The starting design is a 121-residue nanobody that sits against a bacterial thioesterase, with CDR2 on an acidic helical surface and CDR3 reaching across to the neighboring strands.

Target sequence: MSVLNNYKVTIKEHHVDSLGHMNNATYLALFEEARWEVITSRGYGFKDIQKMKQGPVILEVNLKFQREVLLRETITITLEMLGYKGKIAQMKQQMIKDDGSVASEAVFTFGLFDMKERKLIEPTPEWKRAIGMD

Starting nanobody: EVQLVESGGRLVRTGGSLRLSCAASGFTFSLYIMGWFRQAPGKEREVVAAIMTGGSYTWHADFVKGRFTISRDNAKNTVYLQMNSLKPEDTAVYYCAAYNEMNPGGFFAYWGQGTQVTVSS

The predicted pose of the binder on its target:
Amino acid sequence: MSVLNNYKVTIKEHHVDSLGHMNNATYLALFEEARWEVITSRGYGFKDIQKMKQGPVILEVNLKFQREVLLRETITITLEMLGYKGKIAQMKQQMIKDDGSVASEAVFTFGLFDMKERKLIEPTPEWKRAIGMD
Amino acid sequence: EVQLVESGGRLVRTGGSLRLSCAASGFTFSLYIMGWFRQAPGKEREVVAAIMTGGSYTWHADFVKGRFTISRDNAKNTVYLQMNSLKPEDTAVYYCAAYNEMNPGGFFAYWGQGTQVTVSS
Repeated sequence: MSVLNNYKVTIKEHHVDSLGHMNNATYLALFEEARWEVITSRGYGFKDIQKMKQGPVILEVNLKFQREVLLRETITITLEMLGYKGKIAQMKQQMIKDDGSVASEAVFTFGLFDMKERKLIEPTPEWKRAIGMD
Repeated sequence: EVQLVESGGRLVRTGGSLRLSCAASGFTFSLYIMGWFRQAPGKEREVVAAIMTGGSYTWHADFVKGRFTISRDNAKNTVYLQMNSLKPEDTAVYYCAAYNEMNPGGFFAYWGQGTQVTVSS
């Protein structure tokens, strides 16, 4: 069990509505930023997806809202691989407040999709490296 | 019906600037990662830049870094490419594309028809 990254983001006006609330799409968008920051920093970017015609696809999301996230607050978004079983894997991401409490947690079920064969495939060495399972 | 319509391509001189737009309809734009791609005659289509659904995180290919900037306006369902310091090598048809990780298509599944950018000496 290893945490791949601690992605820090400070909540700004564009993350919240006029009542100071984040909607579920904003939670997912921030988790997305954190995932792609890890993947691209480990050498698996949009150029590689286009070149190989392969890329990640999310199959299922379990999303929990546990504590509010406020304007101007800095949160840390984690990413941790839970395992890879055949063609299917899971990862966990958490939004962690400064006091260490968990504001939100998401478990993503995903796989590697081949665009030419139009199906999930076994993870490639490049993909394993990108998600820290090399 | 999903539509992506690029506009703003034209002839410009080396060193010039140009802003491309891509208007989207027929899908929930704010849920899609958007990208700009280009294809010169006889070459493979290549990714130029990408922008995450929230609009804050961007990625640019090395060959355009510092010169091109991708942006989006989710209220207008539009993605932009600001192109500065243009070079003849930037001559290509430019395409916008949309990608959603939760779509089994997995790759940029929706494409526009493209807009021609020509950079002269």

Numbering runs sequentially along each chain, without an antibody scheme. Binder Ile33, Val47, Ala50, Met52 and Phe108 gather around target Phe46, while binder Thr53 hydrogen-bonds to target Glu32. In CDR3, Tyr99 and Glu101 lie against target Trp36 and hydrogen-bond to the target's backbone. Structures and outcomes alike are computed here, with a prediction standing in for any assay.

The modeled complex suggests that p.Phe107Ser leaves binding about where it starts. The phenylalanine rests on target Ile49 and Met115, and serine keeps only Met115, so the ring seems dispensable in this setting. The starting design remains the current lead.

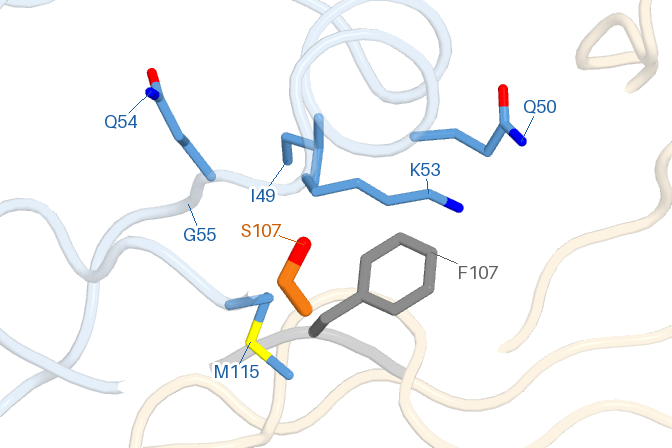
The p.Phe107Ser site, with the old side chain in gray, the new one in orange, and target residues including Ile49 and Met115 in blue. Each close-up shows one of several predicted models, with close polar atoms joined by dashes; the text goes by what most predictions agree on, which may be fewer bonds.

As a result of p.Met52Ile/p.Glu101Ile, a great deal of predicted affinity is lost. Binder Met52 fits among target Glu32, Glu33, Trp36 and Phe46, and binder Glu101 makes a salt bridge to target Arg35, which isoleucine cannot do. The candidate cannot be placed reliably, so there are no new contacts to show which mutation matters more.

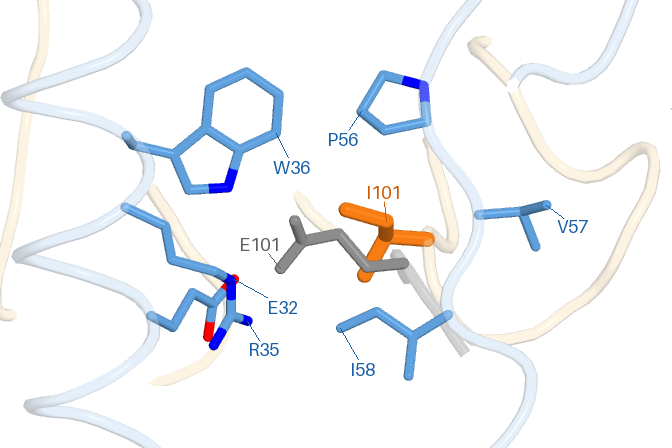
The p.Glu101Ile site beside target Arg35, Trp36 and Ile58.

Evaluated next, p.Thr53Glu/p.Ser56Arg hurts predicted binding. Binder Arg56 keeps the serine's hydrogen bond to target His14 and adds packing. Binder Glu53, however, gives up the threonine's hydrogen bonds to target Glu32 and sets one carboxylate beside another. Repulsion is the likely cost, though the pair does not isolate it.

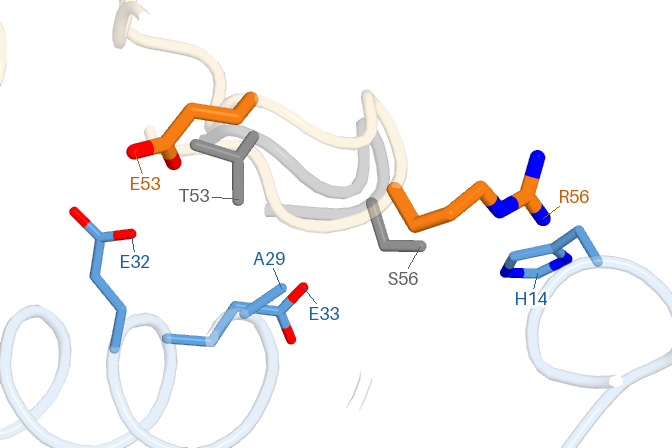
Mutations p.Thr53Glu/p.Ser56Arg, with target His14, Glu32 and Glu33.

It would seem that p.Ile33Asn/p.Met52Gly leaves modeled affinity lower. Binder Asn33 hydrogen-bonds to target Glu32, but neither mutated position reaches target Phe46 any longer, and binder Thr53 loses its hold on target Glu32. One new polar contact probably cannot pay for removing two hydrophobic side chains.

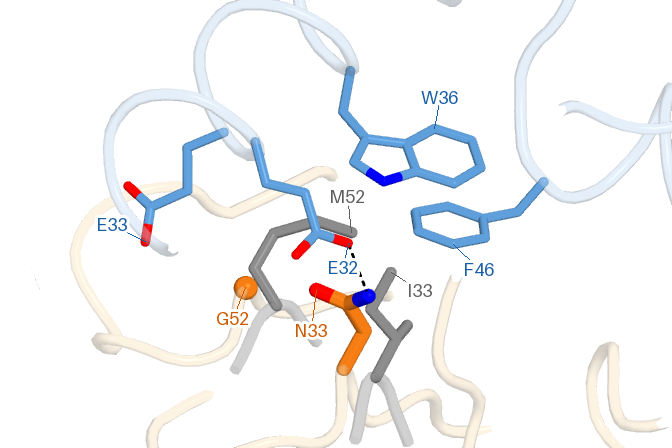
Mutations p.Ile33Asn/p.Met52Gly, facing target Glu32, Glu33, Trp36 and Phe46.

For p.Asn103Glu/p.Gly106Ala, predicted affinity improves over the current lead. Binder residue 103 only grazes target Val57 before and after, and residue 106 has no lasting contact in either form, so the contacts do not explain the gain. Both mutations are carried forward in the new lead.

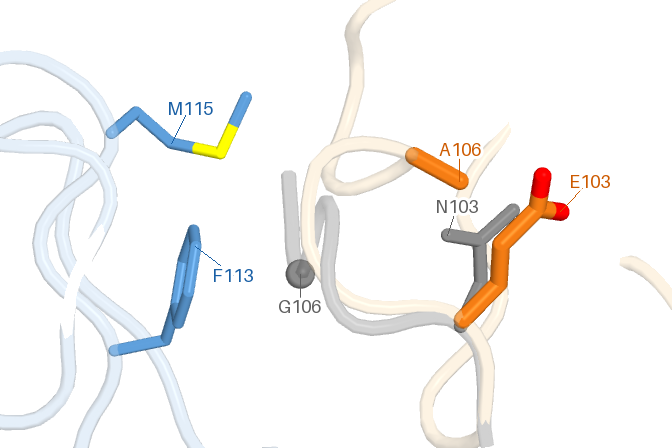
Mutations p.Asn103Glu/p.Gly106Ala, with target Phe113 and Met115.

With p.Ser56Ile/p.Trp59Arg, the modeled complex seems about as tightly bound. Binder Ile56 leans on target His14, which the serine only brushes in the current lead. Binder Arg59 trades the tryptophan's contact with target Phe46 for a salt bridge to Glu37, and binder Tyr57 moves its hydrogen bond from target Thr40 to Glu37. The exchanges may cancel, and neither mutation is kept.

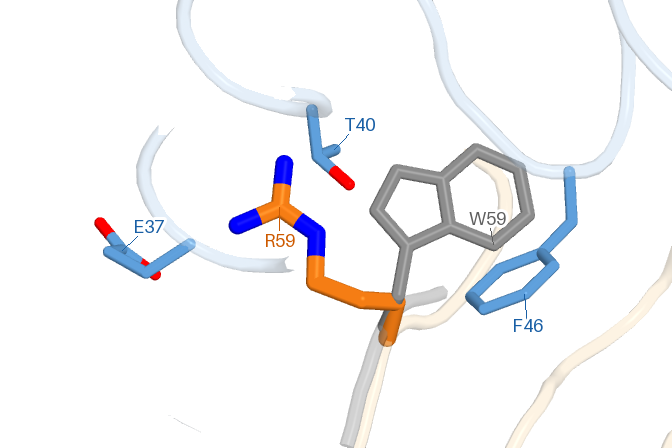
The p.Trp59Arg site near target Glu37, Thr40 and Phe46.

The modeled complex suggests that p.Gly54Ala does not appreciably change binding. Like glycine, the alanine only skims the target, and although the backbones of binder Ser56 and Tyr57 gain hydrogen bonds to target Glu33, these bring no evident benefit. The lead keeps its glycine.

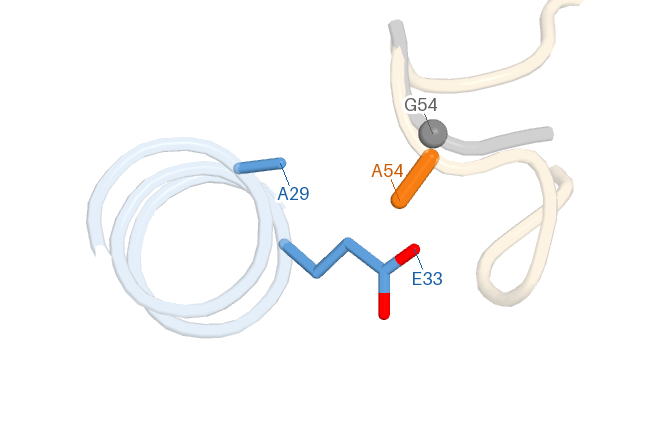
Mutation p.Gly54Ala beside target Ala29 and Glu33.

As a result of p.Thr53Arg/p.Tyr99Gly, predicted affinity is lost. Binder Arg53 replaces the threonine's hydrogen bonds with a salt bridge to target Glu32, which is reasonable chemistry. Glycine at binder position 99, though, removes a ring lying on target Trp36 and Phe46, along with its hydrogen bond to the target backbone at Pro56. The missing tyrosine looks the likelier cause, but this candidate alone cannot say.

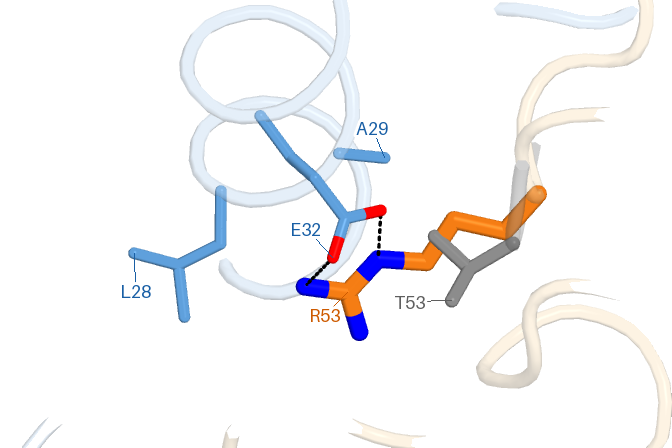
The p.Thr53Arg site, with target Leu28, Ala29 and Glu32.

On evaluation, p.Ile33Leu/p.Phe107Trp hurts computed binding. Binder Leu33 keeps target Glu32 and Phe46 but loses Trp36, while the larger ring at binder position 107 spreads over target Trp36, Phe46, Ile49 and Met115. Broader contact need not mean better fit: either the altered branching or the added bulk may suit this aromatic patch poorly.

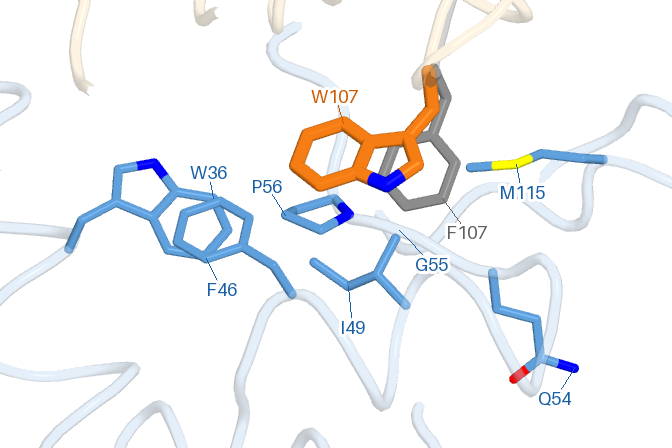
The p.Phe107Trp site among target Trp36, Phe46, Ile49 and Met115.

It would seem that p.Gly54Ser/p.Glu103Val leaves expected affinity lower. Binder Ser54 gains a hydrogen bond to target Glu33, and binder Val103 grazes target Val57 just as the glutamate does, so the contacts offer no explanation. Together with the earlier gain, this hints that Glu103 is useful, though both comparisons involve a second mutation.

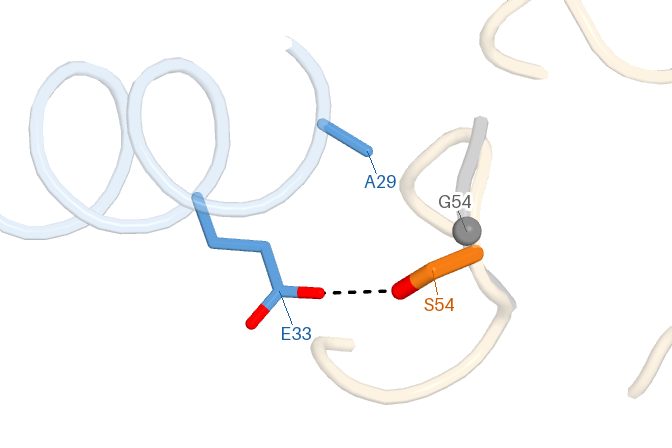
The p.Gly54Ser site next to target Ala29 and Glu33.

For p.Met52Asp/p.Tyr57Val, predicted affinity falls far below that of the current lead, and no dependable binding arrangement emerges. Aspartate would put a negative charge where methionine lies against target Glu32, Glu33 and the aromatic patch. Valine would forfeit the tyrosine's hydrogen bond to target Thr40 and probably much of its packing. Either could be damaging.

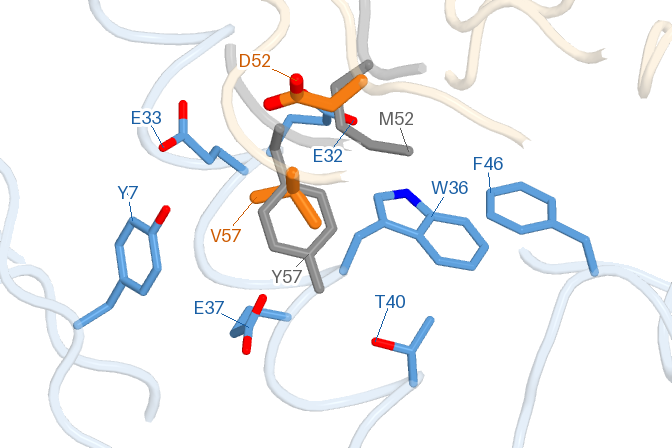
Mutations p.Met52Asp/p.Tyr57Val, with target Glu32, Glu33, Trp36, Glu37, Thr40 and Phe46.

With p.Ile33Phe/p.Tyr57Lys, the predicted complex seems about as tightly bound. Binder Phe33 retains the isoleucine's partners, target Glu32, Trp36 and Phe46. Binder Lys57 still lies along target Glu33 and loses the hydrogen bond to Thr40, but its salt bridge to target Glu37 may compensate. The lead is unchanged.

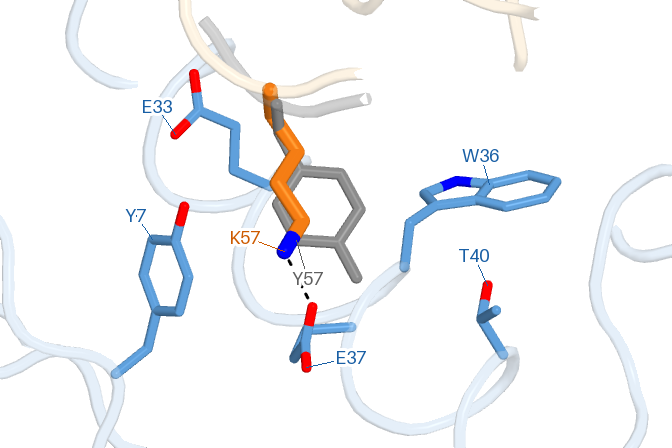
The p.Tyr57Lys site near target Glu33, Glu37 and Thr40.

The modeled complex suggests that p.Thr53Arg/p.Ala106Gly tightens binding greatly. Binder Arg53 both lies against target Glu32 and forms a salt bridge with it, while position 106, back to its original glycine, still makes no steady contact. Nearby, binder Tyr57 switches its hydrogen bond from target Thr40 to Glu37. Charge pairing is the natural reading, and it fits the loss seen with glutamate at 53, although the restored glycine could contribute through loop flexibility. The result also strengthens the suspicion that removing Tyr99 is what hurts the earlier Arg53 candidate. This becomes the current lead, carrying Arg53 and Glu103.

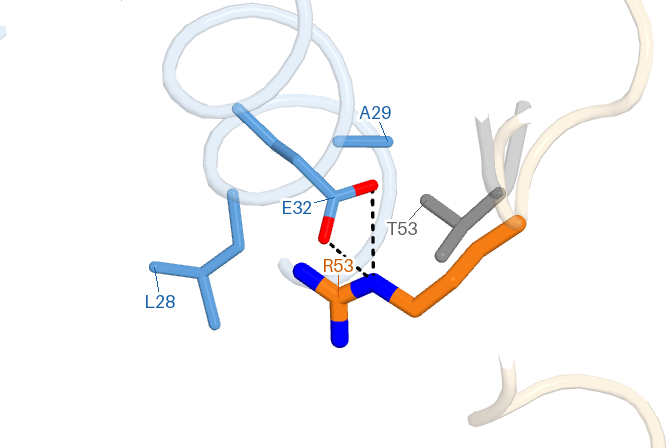
The p.Thr53Arg site alongside target Leu28, Ala29 and Glu32.

Evaluated against that lead, p.Tyr57Asn/p.Gly105Phe hurts predicted binding severely. Asparagine is probably too short to cover target Tyr7, Glu33 and Glu37 as the tyrosine does, and phenylalanine may crowd the spot where glycine passes target Phe113 and Arg118. The candidate has no trustworthy placement, so both ideas remain conjecture.

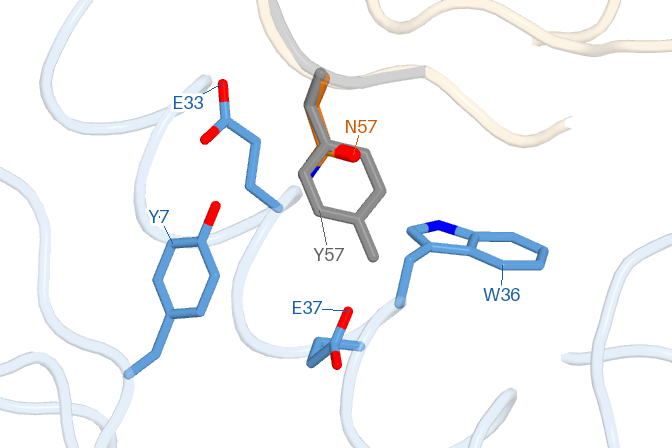
The p.Tyr57Asn site, laid onto the earlier design's pose, with target Tyr7, Glu33, Trp36 and Glu37.

It would seem that p.Gly105Ser leaves predicted affinity higher. The serine itself makes only glancing contact with target Val57, Phe113 and Met115. Elsewhere, the backbones of binder framework residues Arg45 and Val47 gain hydrogen bonds to target Gln50, and binder Glu101 shifts its packing from target Glu32 to Trp36. The benefit may therefore be indirect, through a small reseating of the nanobody. Ser105 joins the current lead.

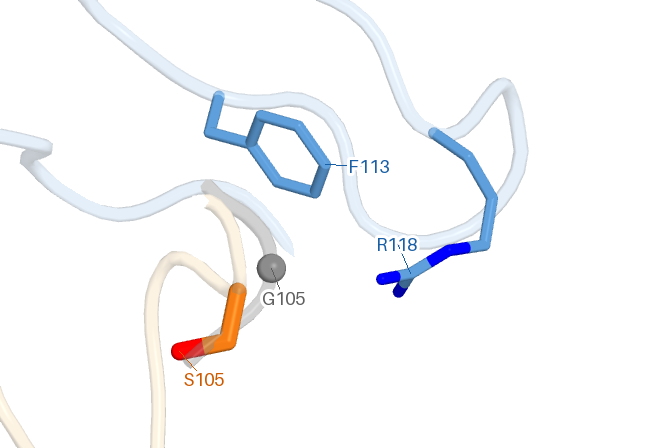
Mutation p.Gly105Ser, with target Phe113 and Arg118.

For p.Glu101Trp, predicted affinity drops sharply from the current lead. Tryptophan still touches target Ile58, but the salt bridge to target Arg35, the hydrogen bond to Trp36 and the backbone pairing with Ile58 all disappear, as do the framework bonds to target Gln50. This single mutation suggests that the glutamate's polar network is worth far more than aromatic bulk, despite the like charge of target Glu32 nearby. The lead retains Glu101.

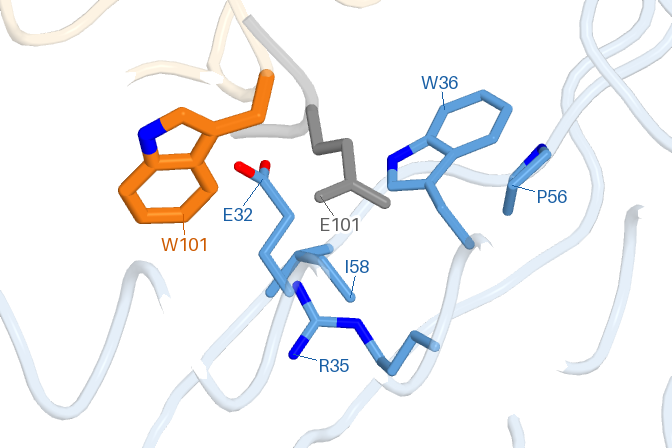
Mutation p.Glu101Trp among target Glu32, Arg35, Trp36 and Ile58.

The best design overall is thus p.Thr53Arg/p.Asn103Glu/p.Gly105Ser, which has a confidently modeled interface and is predicted to bind far better than the start.

Final nanobody: EVQLVESGGRLVRTGGSLRLSCAASGFTFSLYIMGWFRQAPGKEREVVAAIMRGGSYTWHADFVKGRFTISRDNAKNTVYLQMNSLKPEDTAVYYCAAYNEMEPSGFFAYWGQGTQVTVSS

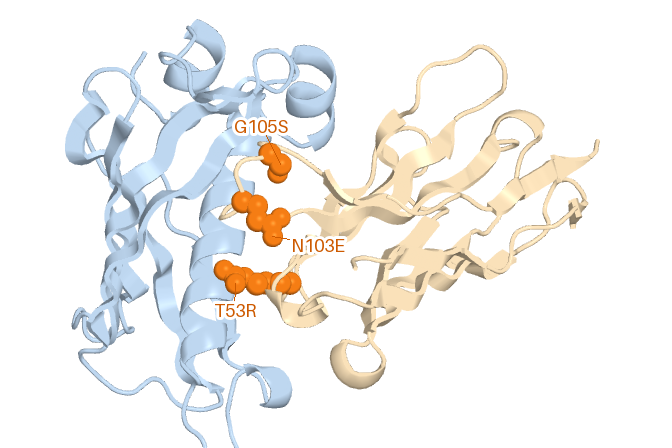
The whole final complex, with the target in pale blue, the binder in pale orange, and side chains that differ from the start as orange spheres.

For this target, the predictions favor hydrophobic cover over its Trp36 and Phe46, supplied by binder Met52, Tyr99 and Ile33, with phenylalanine apparently tolerated at 33. Around that core they favor complementary charges: binder Arg53 against target Glu32, and binder Glu101 against target Arg35, its backbone paired with target Ile58. Binder position 57 seems to need a long side chain that can engage target Glu33 and Glu37, such as tyrosine or lysine. In CDR3, serine at 105 and, less certainly, glutamate at 103 are favored despite little direct contact.

The predictions argue against replacing binder Glu101 with a hydrophobic residue. On the weaker evidence of paired mutations, they also discourage acidic side chains at binder positions 52 and 53, trimming Met52, Tyr57 or Tyr99, and placing a bulky ring at 105 or a larger one at 107.